Scientist: The target is a TetR-type helix-turn-helix protein. Its site is mostly helical, with hydrophobic side chains among charged ones.

Target: MSTTGRRPDAAQNRTRIVEAARAALAESQHVHLNEIAKRAGVGQGTLYRNFSNREALLAEVYRRDVDELVAAATDLLAAHEPGEALRKWLDRVIDYAEVKRGVLAALEPEAWQDLVAHSHNPIEGALGLLLDAAKAAGSIRTDVGARGVLLLIAYLSRVRHDEWEAMARPLMNVIFDGLRRQGADG

Starting minibinder: EEEEFEDLDEEEIKELMQIFAFEMIFLGLNDEDGDSIFDLMNDPNSPYGRLYRRFKRFWRRRRQQ

Predicted starting complex, target first:
Amino acid sequence: MSTTGRRPDAAQNRTRIVEAARAALAESQHVHLNEIAKRAGVGQGTLYRNFSNREALLAEVYRRDVDELVAAATDLLAAHEPGEALRKWLDRVIDYAEVKRGVLAALEPEAWQDLVAHSHNPIEGALGLLLDAAKAAGSIRTDVGARGVLLLIAYLSRVRHDEWEAMARPLMNVIFDGLRRQGADG
Amino acid sequence: EEEEFEDLDEEEIKELMQIFAFEMIFLGLNDEDGDSIFDLMNDPNSPYGRLYRRFKRFWRRRRQQ
């Protein structure tokens, strides 16, 4: 057993592979592992040592995208008034849902379980952070929590691709208007 | 009913699987009883298991393009 500590090159290779995959997926939904290895500047053997197949790599890309969505709550609160931060965060959920949901559905059940376990609680927590801040600022109603908002935005899973432009953001506007405190300007 | 999925075409199956994946990530729920959806999807004799295996065949064909 020769684990003398983590080597920087191994961690950098894994991150480079994931970022190359993310960039390639942003350009096309049909990306091959050999193109990803080329973009990352690693050999195909190095890619396979890090990810046993395309599905494993895609799962990690989406896991990191979830991590970024979760982290954005703090960043948006630092840059914006809490009601605006909440709205901008919900807009990112729309963007995430538009691009990623179709590919996510192709994951094996074991990958779904892992992704759910990694994602749900942090997502609910991030939304709770935004809601708490917006409630404290008086910009949104106090009787709807993170679970309730997640139930409301579940409509994103039901909007068809050909309806997306007409429905995804306009329905979010309705939801956010319903969250906004009407008496706040009085 | 258990038989409601058998008449779906590939686009309808894709649409349903997108719904399942999204709802599992954001709501943490599966079907009405929660955790049982994974068991149903792994059961080749359940409607959910048959739907899932049909979707995987569709997905594999797209990868070969």

Colleague: All structures and effects on binding here come from computer modelling, not measurement.

Scientist: Take Leu27Trp, Phe38Met and Gln65His in the binder. Leu27 touches target Leu150 and Leu151, Phe38 meets target Trp112 and Gln113, and Gln65 has no stable partner.

Colleague: The combination is expected to hurt, and no reliable pose emerges. Tryptophan may be too bulky, but the edits can't be separated.

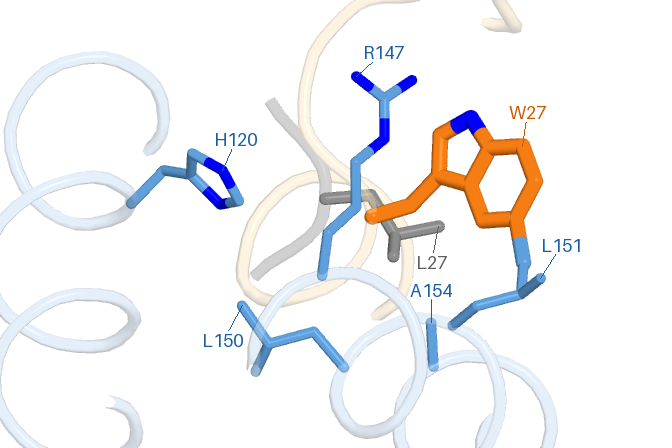
Leu27Trp near target Leu150 and Leu151, with old side chains gray, new ones orange and target residues blue. In every panel, a dashed line is a polar contact in that particular model; the text goes by what most predictions agree on, which may be fewer bonds.

Scientist: What about Ala21Ser, Phe22Ile and Arg63Ala? Ala21 contacts target Leu104, Ala105 and Trp112; Phe22, target Ala97, Leu156 and Ser157. Arg63 lies near the like-charged target Arg54.

Colleague: This mutant scores below the start, its placement uncertain. Serine's hydroxyl may suit those greasy neighbors poorly.

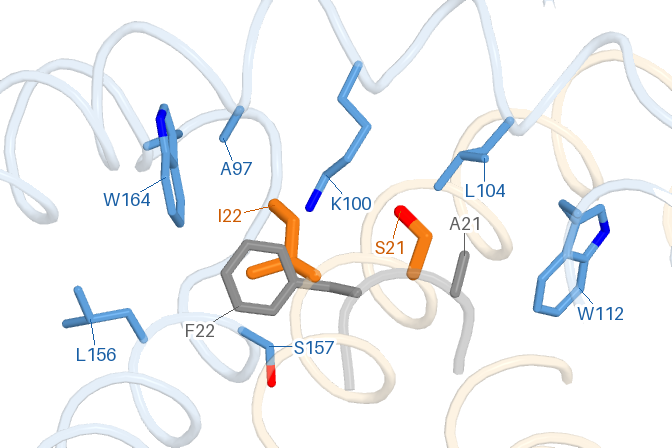
Phe22Ile and Ala21Ser near target Ala97, Leu104 and Trp112.

Scientist: And Glu15Pro, Leu27Gly and Arg63Ile? Glu15 rests against target Arg160.

Colleague: They are predicted to be harmful, with no dependable binding mode. Proline could disrupt the helix, and glycine removes a hydrophobic side chain.

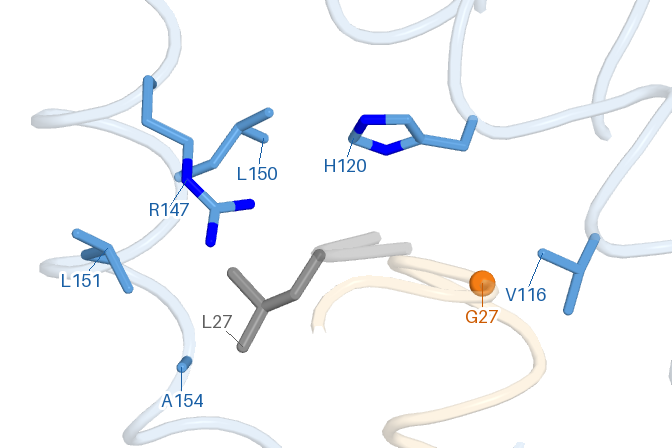
Leu27Gly overlaid on the earlier pose, near target Arg147, Leu150 and Leu151.

Scientist: Consider Ile25Ala, Tyr52Trp and Phe55Tyr. On the target, Ile25 touches Leu115 and Val116, Tyr52 touches Pro109, and Phe55 touches Ala105.

Colleague: They are predicted to be harmless but score about the same, so the start stays. Ala25 forms a backbone hydrogen bond with target His120, Trp52 adds target Trp112 and Gln113, and Tyr55 meets target Pro109. These gains may offset lost contacts.

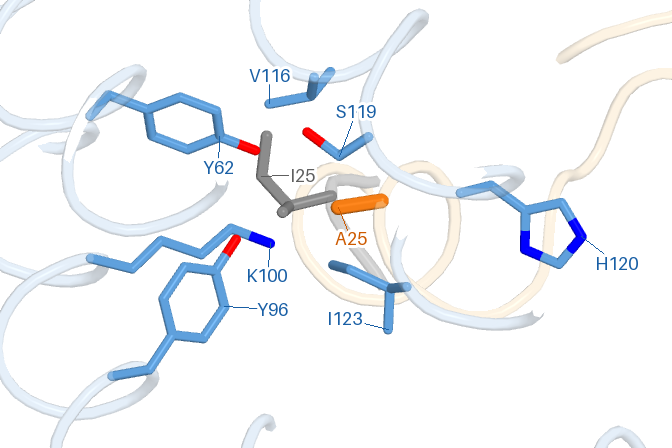
Ile25Ala near target Tyr96, Val116 and His120.

Scientist: How about Gln18Met, Ile25His and Gly28His? Gln18 lies against target Arg101, Gly102 and Ala105, while Gly28 grazes target His120.

Colleague: That set is expected to hurt, and the pose is unreliable. The histidines might crowd the target or bury polar atoms.

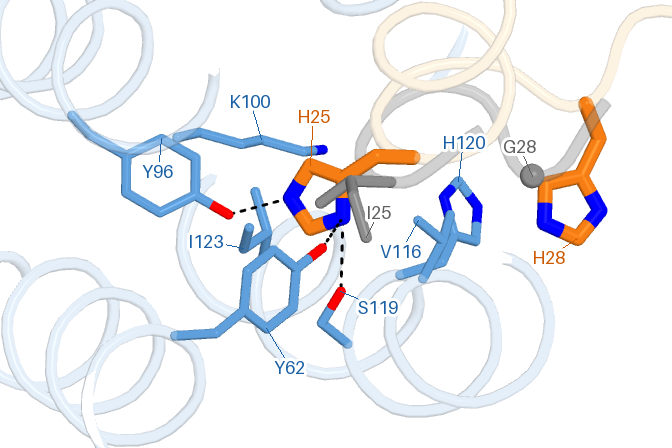
Ile25His and Gly28His near target Tyr96, Val116 and His120.

Scientist: What of Gln18Leu with Ala21Val, both at positions touching target Ala105?

Colleague: The pair is predicted to be advantageous and becomes the best design so far. The pose shifts, and both new side chains contact target Leu104 and Trp112, probably covering that hydrophobic patch better. Binder Gly28 gains a backbone hydrogen bond to target His120.

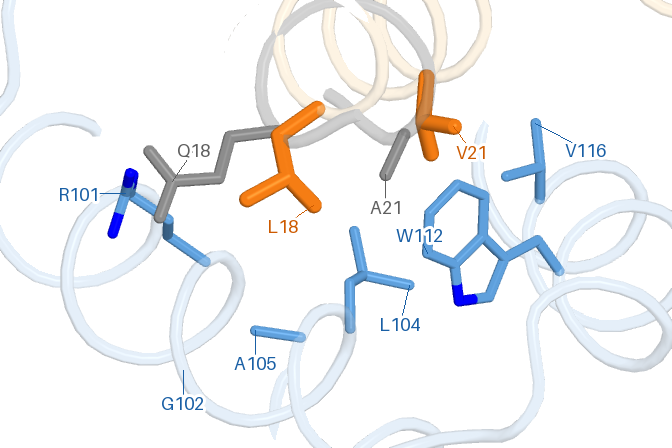
Gln18Leu and Ala21Val near target Arg101, Leu104 and Trp112.

Scientist: On that background, take Glu23Gln, Phe55Tyr and Arg63Gln. Glu23 forms a salt bridge with target Arg158, Phe55 now meets target Pro109 and Trp112, and Arg63 brushes target His30.

Colleague: This mutant scores above its parent, and all three edits carry forward. Gln23 trades the salt bridge for a hydrogen bond to target Ser157, Tyr55 keeps the same partners, and Gln63 skims target Arg54. Removing positive charge there may help, though no edit is isolated.

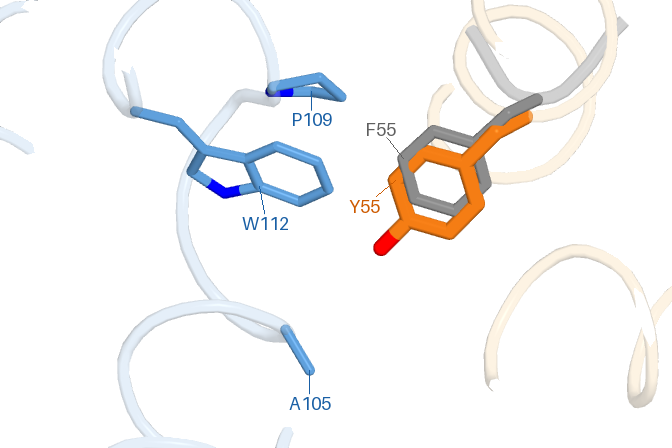
Phe55Tyr near target Pro109 and Trp112.

Scientist: What does Tyr55Leu do alone, replacing the ring against target Pro109 and Trp112?

Colleague: It is predicted to be severely damaging, leaving no trustworthy pose. Leucine is hydrophobic too, so the ring's flat face and reach probably matter.

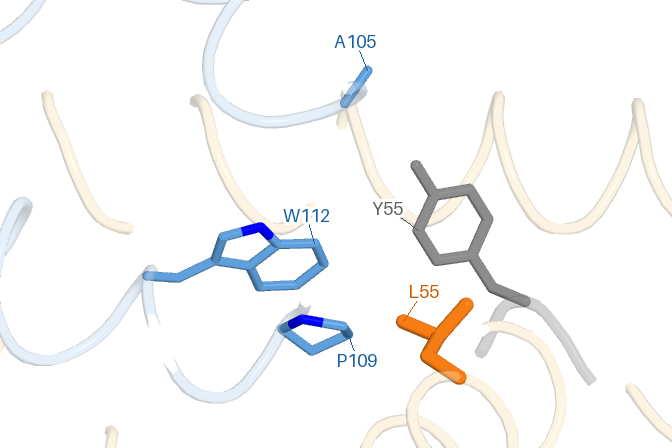
Tyr55Leu near target Pro109 and Trp112.

Scientist: And Lys56Tyr, Trp59Phe and Arg60Asp? Lys56 touches target Pro109 and Glu110, Trp59 hydrogen-bonds to the backbone of target Ala105 and Leu107, and Arg60 pairs with target Glu110.

Colleague: They are expected to hurt badly. None of the new residues holds a stable contact. Phenylalanine lacks tryptophan's hydrogen-bond donor, and aspartate would repel the target glutamate, so either could contribute.

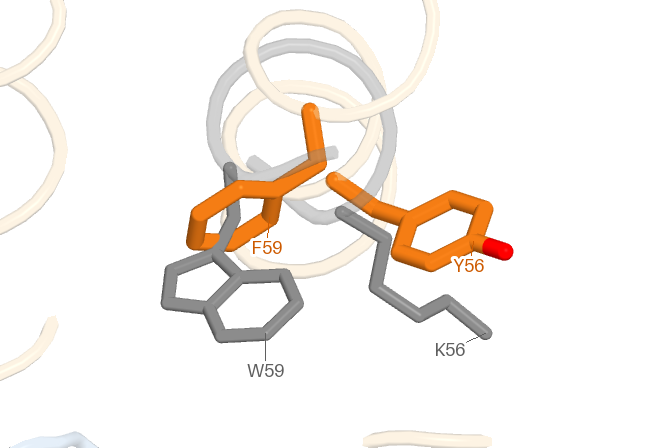
Trp59Phe and Lys56Tyr, with the old binder overlaid on the new pose and no target residue close enough to draw.

Scientist: Consider Phe22Leu, Gln23Gly and Phe38Glu. On the target, Phe22 contacts Ala97, Lys100, Arg101, Leu104 and Ser157, Gln23 bonds to Ser157, and Phe38 meets Trp112 and Gln113.

Colleague: This mutant scores below the best design so far. Leu22 loses target Leu104, Gly23 loses the hydrogen bond, and Glu38 loses target Trp112. Glycine may also loosen the helix, and a charge is probably a poor substitute for the ring at 38.

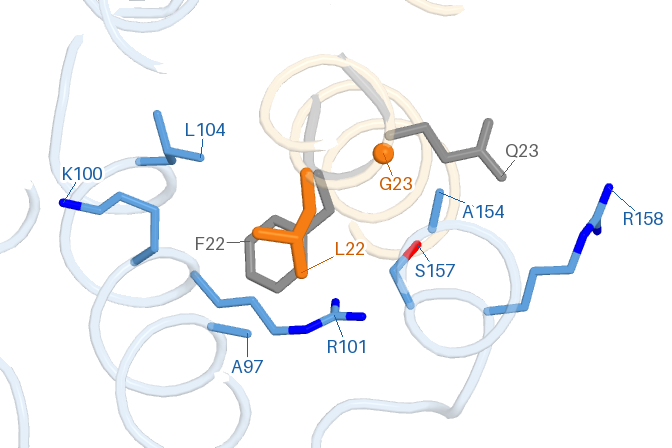
Phe22Leu and Gln23Gly near target Lys100, Leu104 and Ser157.

Scientist: How about just Ile19Thr? Ile19 only grazes target Ser157 and Arg158.

Colleague: It is predicted to be helpful, and it stays. Thr19 settles against target Ser157, where a smaller side chain with a hydroxyl plausibly suits the polar surroundings.

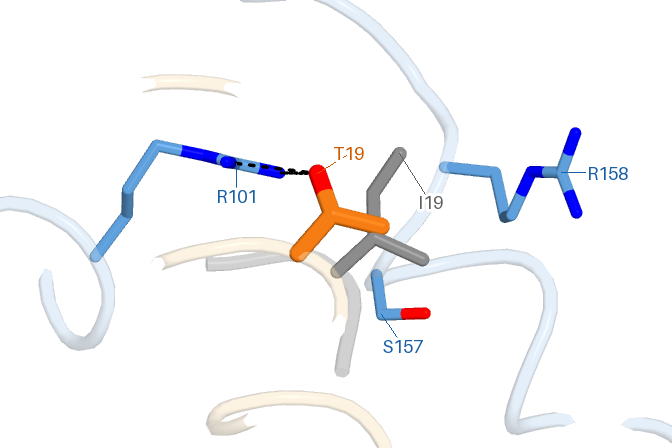
Ile19Thr near target Arg101, Ser157 and Arg158.

Scientist: What about Ile13Val, Phe22Leu and Ile37Leu? Only Phe22 has steady contacts, with target Ala97, Lys100, Leu104 and Ser157.

Colleague: Together they are expected to help, and they carry forward. Leu22 keeps those partners except Leu104, while Val13 and Leu37 gain none, so contacts don't explain the improvement. Leucine's earlier setback may have come from the accompanying edits.

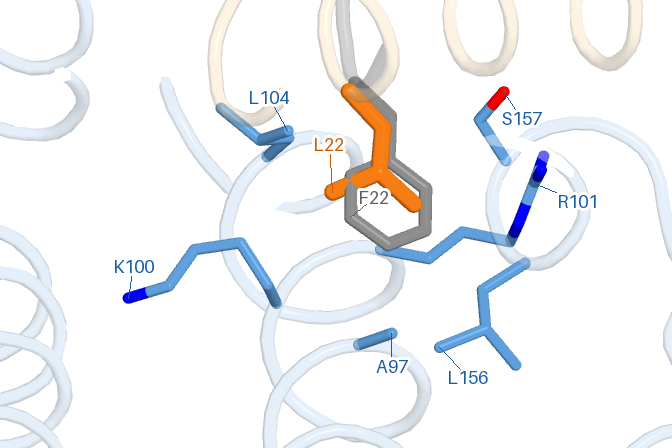
Phe22Leu near target Ala97, Lys100, Leu104 and Ser157.

Scientist: Take Ile25Val, Leu27Met and Tyr55Asn. Ile25 now contacts target Tyr62, Lys100, Val116 and Ser119. Leu27 touches target Leu151 and Ala154, with a backbone hydrogen bond to target Arg147. Tyr55 meets target Pro109 and Trp112.

Colleague: The mutant scores far below the best design so far. Val25 and Asn55 only skim the target, and Met27 loses the hydrogen bond. Given Tyr55Leu, the missing ring is a likely contributor.

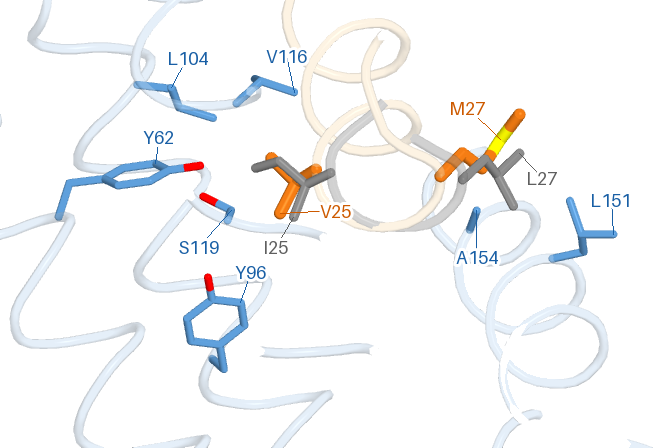
Ile25Val and Leu27Met near target Tyr62, Val116, Leu151 and Ala154.

Scientist: And Glu1Ser, Leu29Pro and Ser36Asn, all in loops? Only Leu29 has stable partners, target Val116 and Ala117.

Colleague: These are predicted to be advantageous and are kept. None of the new residues makes steady contact, and binder Ile25 loses a backbone bond to target His120, but binder Leu27 gains target Leu150. Proline might stiffen the loop favorably, though the contacts leave the cause unclear.

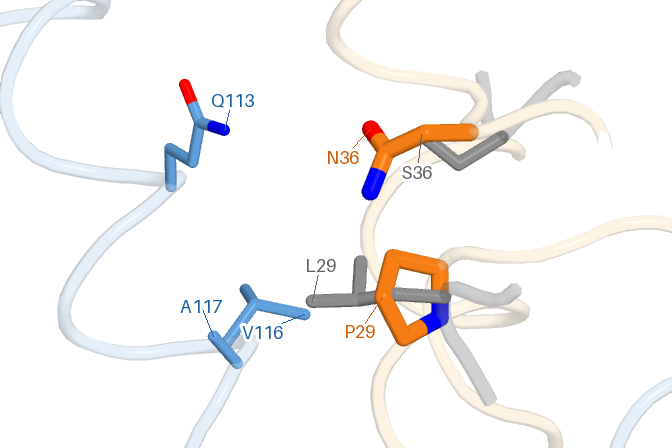
Leu29Pro and Ser36Asn near target Gln113, Val116 and Ala117.

Scientist: What of Lys14Glu and Phe38Met? Lys14 has no steady partner, while Phe38 lies against target Trp112, Gln113 and Val116.

Colleague: The pair is predicted to be harmful and is dropped. Glu14 brushes target Ala105, and Met38 retains only target Gln113, suggesting that a ring covers this surface better.

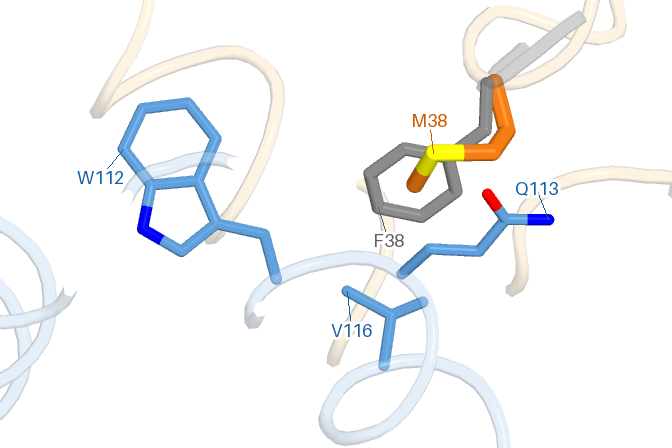
Phe38Met near target Trp112, Gln113 and Val116.

Scientist: Which design is best overall?

Colleague: The mutant that added Glu1Ser, Leu29Pro and Ser36Asn. It scores far above the start, with a confidently predicted interface.

Final design: SEEEFEDLDEEEVKELMLTFVLQMIFLGPNDEDGDNLFDLMNDPNSPYGRLYRRYKRFWRRRQQQ

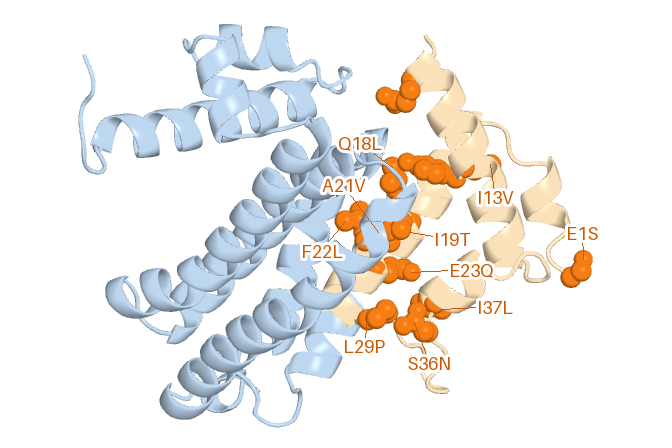
The final complex, with the target pale blue, the binder pale orange and changed side chains as orange spheres.

Scientist: So what does this target want from a binder?

Colleague: The predictions favor hydrophobic side chains along the binder's central helix. Leu18 and Val21 cover target Leu104 and Trp112, Leu22 and Ile25 meet target Lys100, and the unedited Phe26 joins Leu27 against target Leu150 and Ala154. Small, polar Thr19 suits the edge by target Ser157.

They also favor aromatics at binder positions 38, 52 and 55, around target Pro109 and Trp112, along with Trp59 bonding to the target backbone and Arg60 pairing with target Glu110.

The clearest thing to avoid is losing the ring at 55. Replacing Leu27 or Phe38, or changing 56, 59 and 60 together, also looks unfavorable, though that evidence comes only from combined edits.